A protein surface that mixes exposed hydrocarbon with acidic side chains poses a double problem: a partner must cover the oily groups without stranding the charges away from water. The site studied here, on a tetratricopeptide repeat protein from Blattabacterium cuenoti, was such a surface, and its partner was a nanobody of 117 residues. Nothing was measured at the bench; all structures and effects on binding were computed.

The target sequence: MNKKKTKVNYLGFLGILSKYPSTKAGNISKYYAGVCYYQLGNYKKSIKMMESFSAKDDILLSSIKYGFIGDAFSQIGNNKEALKNYIKAAEIKENELTTPLYYYKAALLDFYMKRYKHSKYLLKKIEINYPFFLYKKNVEKYLMFIKNKLKISFYEKKPNYSLNFNKIKK

The starting nanobody: QVQLQESGGGLVQPGGSLRLSCAASGSTFGILNMGWYRQAPGKQRELVAAISSGGSTFYADSVKGRFTISRDNAKNTVYLQMNSLKPEDTAVYYCTAFSLSTIKRYWGQGTQVTVSS

Modelled complex:
Amino acid sequence: MNKKKTKVNYLGFLGILSKYPSTKAGNISKYYAGVCYYQLGNYKKSIKMMESFSAKDDILLSSIKYGFIGDAFSQIGNNKEALKNYIKAAEIKENELTTPLYYYKAALLDFYMKRYKHSKYLLKKIEINYPFFLYKKNVEKYLMFIKNKLKISFYEKKPNYSLNFNKIKK
Amino acid sequence: QVQLQESGGGLVQPGGSLRLSCAASGSTFGILNMGWYRQAPGKQRELVAAISSGGSTFYADSVKGRFTISRDNAKNTVYLQMNSLKPEDTAVYYCTAFSLSTIKRYWGQGTQVTVSS
């Protein structure tokens, strides 16, 4: 993204906020300022702007707001808050479009944090309730990866030499 | 905005068949993802079958091979053909629609299916 163009857009949105802070234009400018702060790498200010933005009853903006906050927390390495915000994004306005998307992002974060049981729980929720989810194949792939990881973890945690290969492999 | 009316429920013997219908109004039917959930007494509501606006289908493992979902876009209606019915299929069946234009899910009032010898 061109940083010069992003900086100019950011200053314009701050001007709207300073003159019209409680108007519809002032409110939507908080969203765009949040996006601009993110693109500039200022994730803390991005979060602050997005938190002040009111999505009201808009279904997609409600979900996207918290999904964006989750992304910003992930960028600063705060995975606990990233996960919390992805879950909120999924659940605030349940629907077939954004709900499985943000459950999927939460599940991938859990997977990379090696929280396989919670990752599996979220992926199964998608599989059972959102069968037309765009990334259905990836959900299936990650469920298989987790199945294999839990086998390996179980095997490593139980080094009892009475273990039967038929029990583990087949 | 979307209104769903189920019909076709009733009492049937094990091994019998029923066909549920769900007529949709208040939106463009061609953009609706349609489905059937069921809820047995004391159990959680579960997705039984679904059909996308593009015609792709989904079936729960418990009904695969016995149930068939279809849609008739000219009549704004989705059907659930239920064959080889078992007592375990006894539940209230709810039609559901998800609208891509409003990003909302809508529910019918439900129709009782009872499979009893």
């Amino acid at each position: 993204m061109n940083k010069k163009k992003t900086k100019v857009n950011y200053l314009g949105f701050l001007g709207i906020l300073s003159k019209y802070p409680s108007t519809k234009a002032g409110n939507i400018s908080k969203y765009y300022a949040g996006v601009c702060y993110y693109q500039l790498g200022n994730y803390k200010k991005s979060i602050k702007m997005m938190e002040s933005f009111s999505a009201k009853d808009d279904i997609l903006l409600s979900s996207i707001k918290y999904g964006f906050i989750g992304d910003a927390f992930s960028q600063i390495g705060n995975n606990k808050e990233a996960l919390k915000n992805y879950i909120k994004a999924a659940e605030i306005k349940e629907n077939e479009l954004t709900t499985p998307l943000y459950y999927y992002k939460a599940a991938l974060l859990d997977f990379y944090m090696k929280r396989y049981k919670h990752s599996k729980y979220l992926l199964k929720k998608i599989e059972i309730n959102y069968p037309f989810f765009l990334y259905k194949k990836n959900v299936e792939k990650y469920l298989m990866f987790i199945k294999n990881k839990l086998k390996i973890s179980f095997y490593e945690k139980k080094p009892n030499y009475s273990l039967n290969f038929n029990k583990i492999k087949k | 905005q979307v209104q769903l009316q189920e019909s076709g429920g009733g009492l049937v013997q094990p091994g019998g068949s029923l066909r549920l219908s769900c007529a949709a109004s208040g939106s463009t039917f061609g953009i609706l993802n349609m489905g059937w959930y069921r809820q047995a007494p004391g159990k959680q509501r579960e997705l039984v079958a679904a059909i996308s606006s593009g015609g792709s289908t989904f079936y729960a493992d418990s009904v695969k091979g016995r149930f068939t979902i279809s849609r008739d876009n000219a009549k704004n209606t989705v059907y659930l053909q239920m064959n080889s019915l078992k007592p375990e299929d006894t539940a209230v069946y709810y039609c559901t629609a998800f609208s891509l234009s409003t990003i909302k899910r809508y529910w019918g009032q439900g129709t009782q299916v009872t499979v009893s010898s």

Residues are numbered sequentially along each chain, not by an antibody scheme. At the outset, binder A50 and S52 in CDR2 lay against target F132, while binder F58 and the framework residue L47 met target P131. From CDR3, F98 rested on target N95 and E96, I103 on target L60, N95 and L97, and K104 on target I59. Target E96 also took a hydrogen bond from binder N33 in CDR1 and a salt bridge from binder R105 in CDR3.

The first trial was F58→W, and the predicted verdict was improved binding. The phenylalanine had packed against target P131, whereas the tryptophan kept that contact and also reached target I128. Its larger ring probably covered more of this nonpolar patch, where a helix gives way to a loop. The variant became the running best.

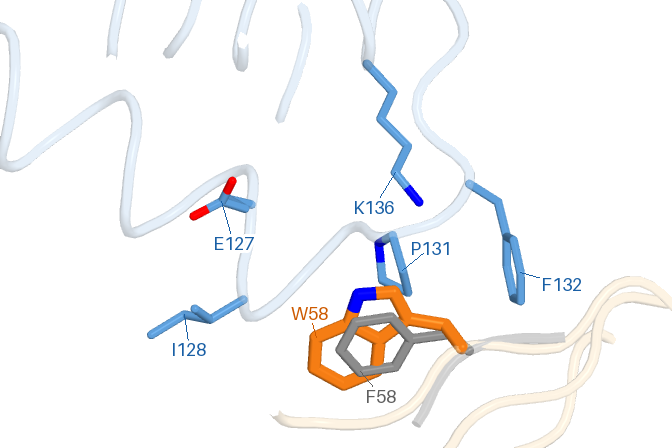
F58→W beside target I128, P131 and F132, with the old side chain in gray, the new one in orange and target residues in blue. Throughout, dashed lines are the polar contacts of just the one model drawn; a bond that most other predictions lack is treated as absent in the text.

Predicted affinity for S52→M + S56→H fell steeply, and the pair was dropped. Binder S52 had sat against target F132, which S56 only grazed, and the variant could not be placed reliably on the target. Crowding near the aromatic ring was a plausible cause, though the two changes were not separated.

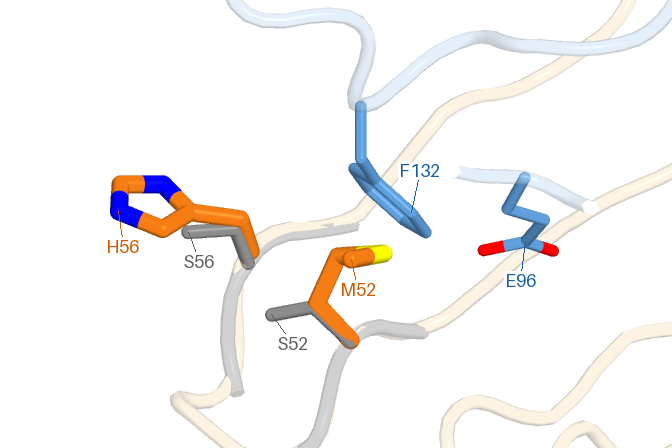
S52→M + S56→H laid onto the earlier design's pose, near target E96 and F132.

For S56→T + F98→T, the computed call was reduced binding. Binder position 56 remained marginal. T98 formed a hydrogen bond to target E96 but gave up the ring's contacts with target N95 and L97. Binder N33 lost its own hydrogen bond to that glutamate and met target F132, while binder L47 and R105 lost some packing. The new polar contact apparently did not repay these losses, and neither change was kept.

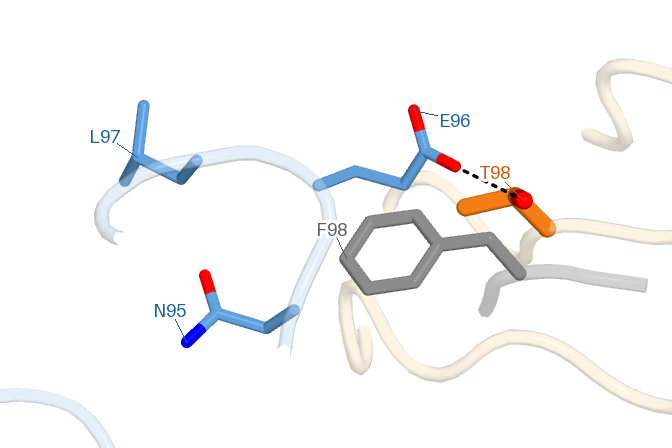
F98→T with target N95, E96 and L97.

The binder with I51→V + W58→F was expected to bind less tightly than the running best. Either residue at binder position 51 scarcely reached target F132. The restored F58 lay on target P131 and F132 but no longer on I128, which, as in the first trial, suggested that the reach of tryptophan mattered. W58 stayed.

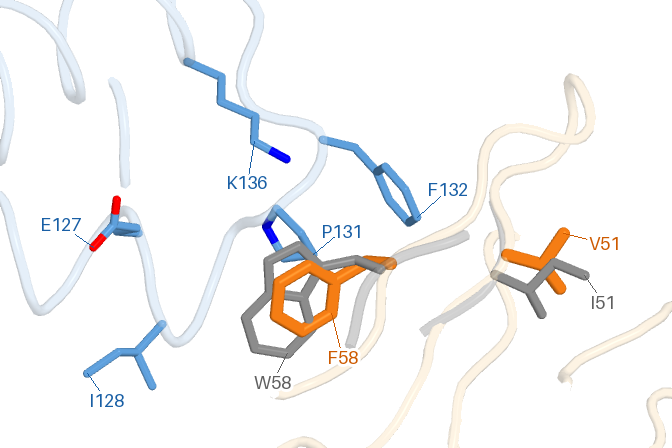
I51→V + W58→F with target I128, P131 and F132.

S52→T was classed as strongly affinity-reducing in the prediction. Where serine had fitted against target F132, threonine left no dependable model of the complex. Since it keeps the hydroxyl and adds only a methyl group, the result suggested very little room for bulk or branching here.

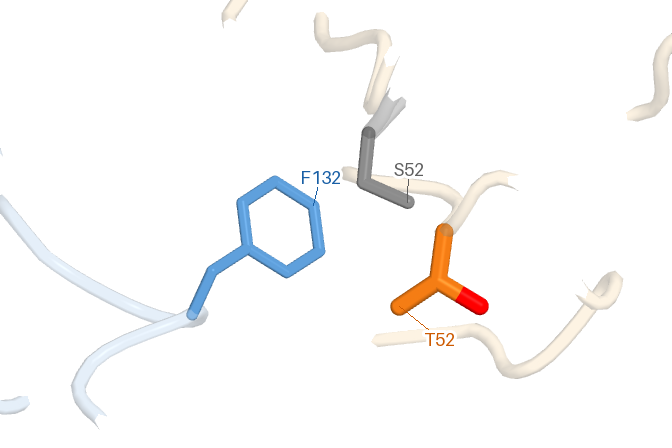
S52→T beside target F132.

T57→Y was, by computation, probably a neutral change. Threonine and tyrosine alike only brushed target F132, so the added ring in CDR2 seemed to find nothing useful to cover. It was not carried forward.

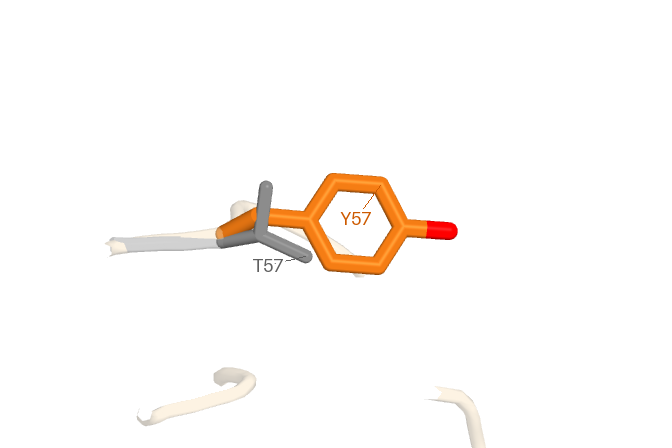
T57→Y, with no target residue close enough to be drawn.

The modelled verdict on F98→A + T102→N was greatly reduced binding. Binder F98 had spanned target N95, E96 and L97, whereas T102 had hardly met target I59, and the variant had no trustworthy bound arrangement. Removal of the ring was the likelier cause, although it was not tested alone.

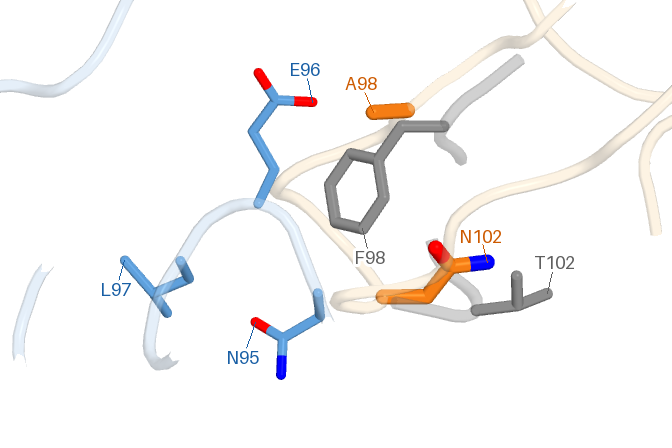
F98→A + T102→N with target N95, E96 and L97.

Predicted affinity for N33→K + S52→L went down sharply. The lysine replaced a hydrogen bond to target E96 with a salt bridge, and both new side chains touched target F132. Other contacts shifted: binder W58 traded target I128 for F132, binder F98 lost target N95, and binder L100 gained target L97. The larger residues may have pushed the nanobody out of its earlier fit, a cost that an attractive charge pair need not offset.

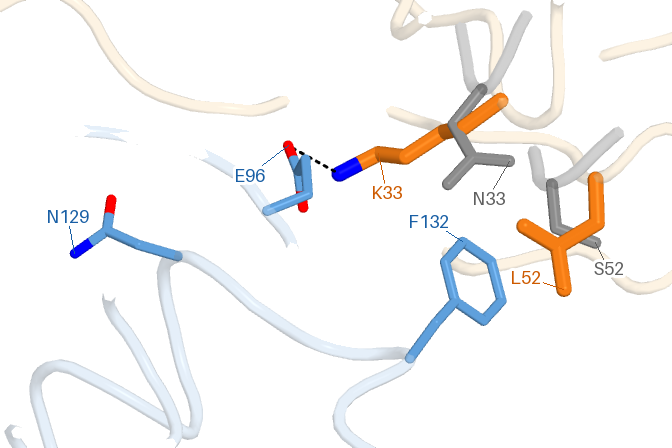
N33→K + S52→L with target E96, N129 and F132.

The next trial examined A50→M + S52→T, and the predicted call was much weaker binding. Both original residues had lain against target F132, and no convincing complex emerged once they were enlarged. Because S52→T had been very damaging alone, the trial said little about the methionine.

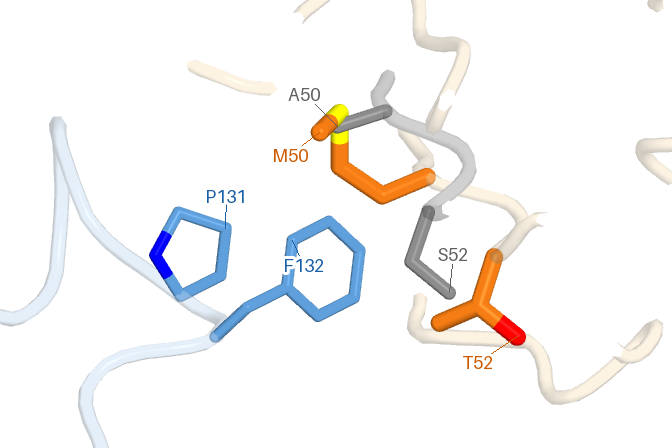
A50→M + S52→T with target P131 and F132.

With I103→G, the binder was expected to hold the target less firmly than the running best. Isoleucine had contacted target I59, L60, N95 and L97, while glycine merely skimmed target I59, E94 and N95. Deleting the side chain presumably uncovered the hydrophobic patch and may have loosened CDR3. The running best still carried only F58→W.

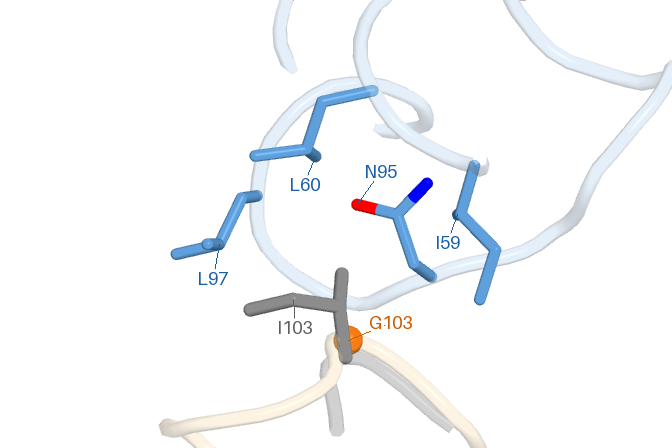
I103→G with target I59, L60, N95 and L97.

The prediction marked T57→S + I103→Y as affinity-enhancing. Binder S57 made no lasting target contact, and Y103 lay on target L60 and L97 without the isoleucine's contacts to target I59 and N95. A broad aromatic face may have suited the two leucines, but the contacts alone did not explain the gain, and neither change was isolated. Both entered the new running best.

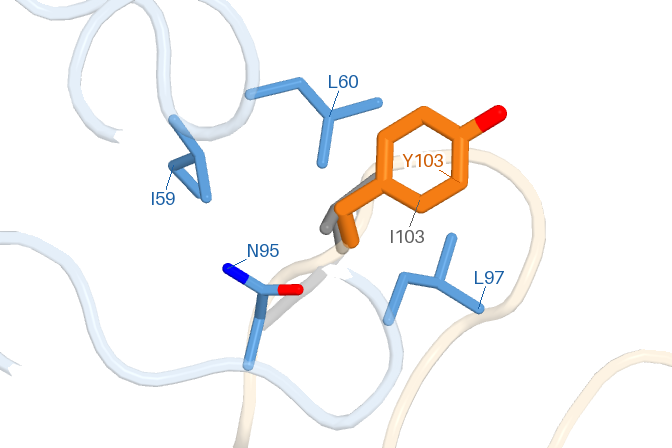
I103→Y with target I59, L60, N95 and L97.

Y103→I + K104→P gave what was computed to be a far worse binder. Binder Y103 had covered target L60 and L97, and K104 had leaned on target I59; afterwards the placement of the nanobody was uncertain. Isoleucine had been accommodated earlier, so suspicion fell on proline, which restricts the backbone, though the reversion may have contributed.

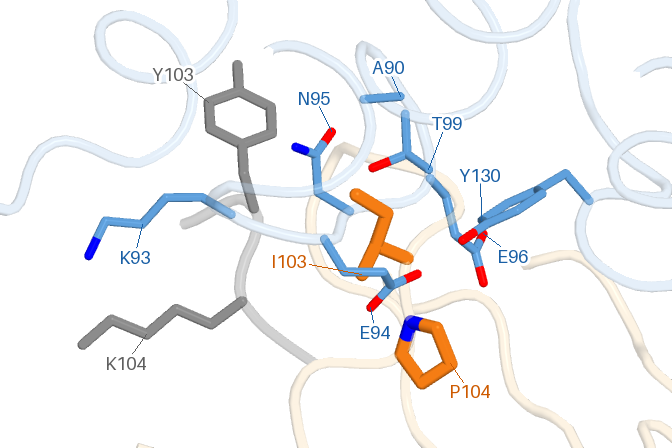
Y103→I + K104→P laid onto the earlier design's pose, with target residues including E94, N95 and E96.

For A50→W, the predicted verdict was a large loss of binding. The alanine's methyl group had packed directly against target F132, and with tryptophan no reliable complex was found. As at binder position 52, the target's ring probably needed the space that a small residue left open.

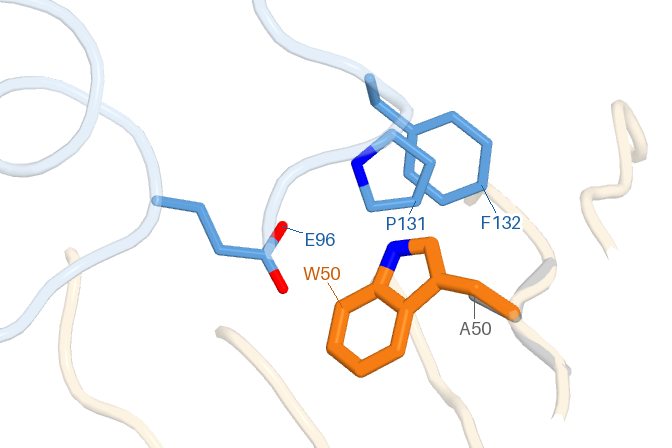
A50→W laid onto the earlier design's pose, near target E96, P131 and F132.

Computed affinity for F98→P + R105→Y dropped far below that of the running best, and no binding geometry could be trusted. The pair removed both the ring that lay across target N95, E96 and L97 and the arginine that by then formed salt bridges with target E94 and E96. Lost packing, lost charge pairing or a distorted CDR3 could each have been responsible.

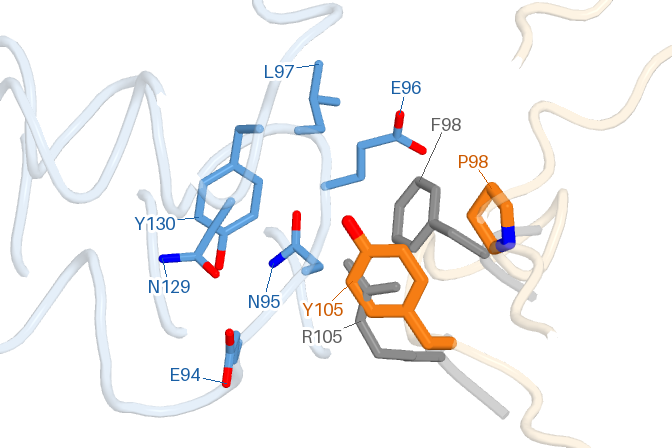
F98→P + R105→Y with target E94, N95, E96 and L97.

On I51→L, the predicted call was essentially unchanged binding. Both isomers made only glancing contact with target F132, and although binder W58 gained a contact with that ring, no clear benefit followed. I51 was retained.

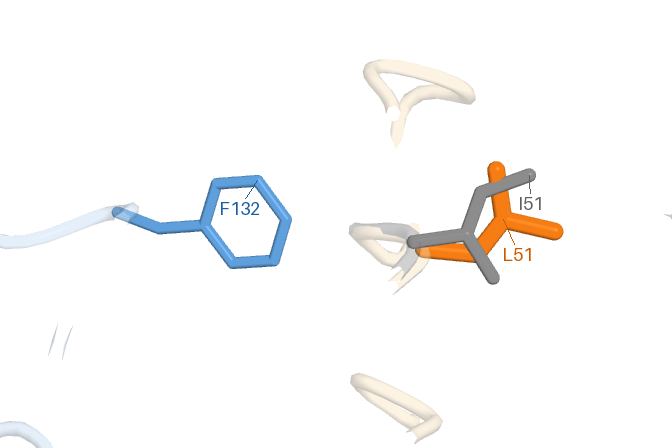
I51→L beside target F132.

The best design overall therefore carried T57→S + F58→W + I103→Y. Its interface was modelled with confidence, and it was predicted to bind far better than the starting nanobody.

Its sequence: QVQLQESGGGLVQPGGSLRLSCAASGSTFGILNMGWYRQAPGKQRELVAAISSGGSSWYADSVKGRFTISRDNAKNTVYLQMNSLKPEDTAVYYCTAFSLSTYKRYWGQGTQVTVSS

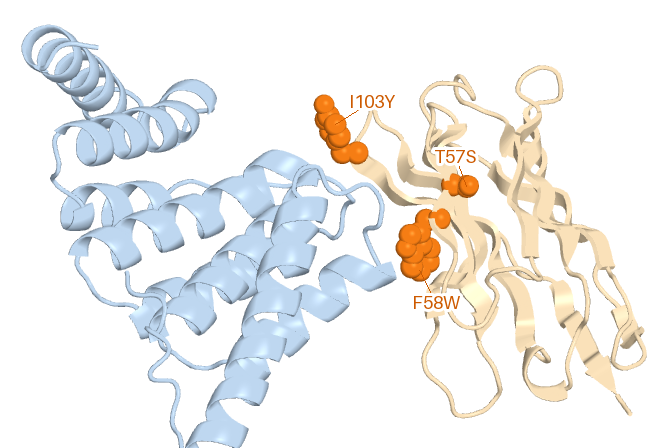
The whole final complex, with the target in pale blue, the binder in pale orange and the side chains that differ from the start as orange spheres.

Taken together, the predictions favored aromatic side chains over the target's aliphatic patches and small ones against its aromatic ring. That meant binder W58 on target I128 and P131, supported by binder L47; binder F98 across target N95, E96 and L97; and a large residue at binder position 103 on target L60 and L97, the best seen being tyrosine in company with S57. Against target F132, they favored keeping binder A50 and S52. The preferred design also answered target E96 with binder N33, both target E94 and E96 with binder R105, and target I59 with binder K104, although none of these three was changed alone. Binder positions 51 and 57 were peripheral and tolerated substitution. The models argued against added bulk at binder positions 50 and 52, against stripping the side chain at 103 or, probably, the ring at 98, and, more tentatively, against proline in CDR3.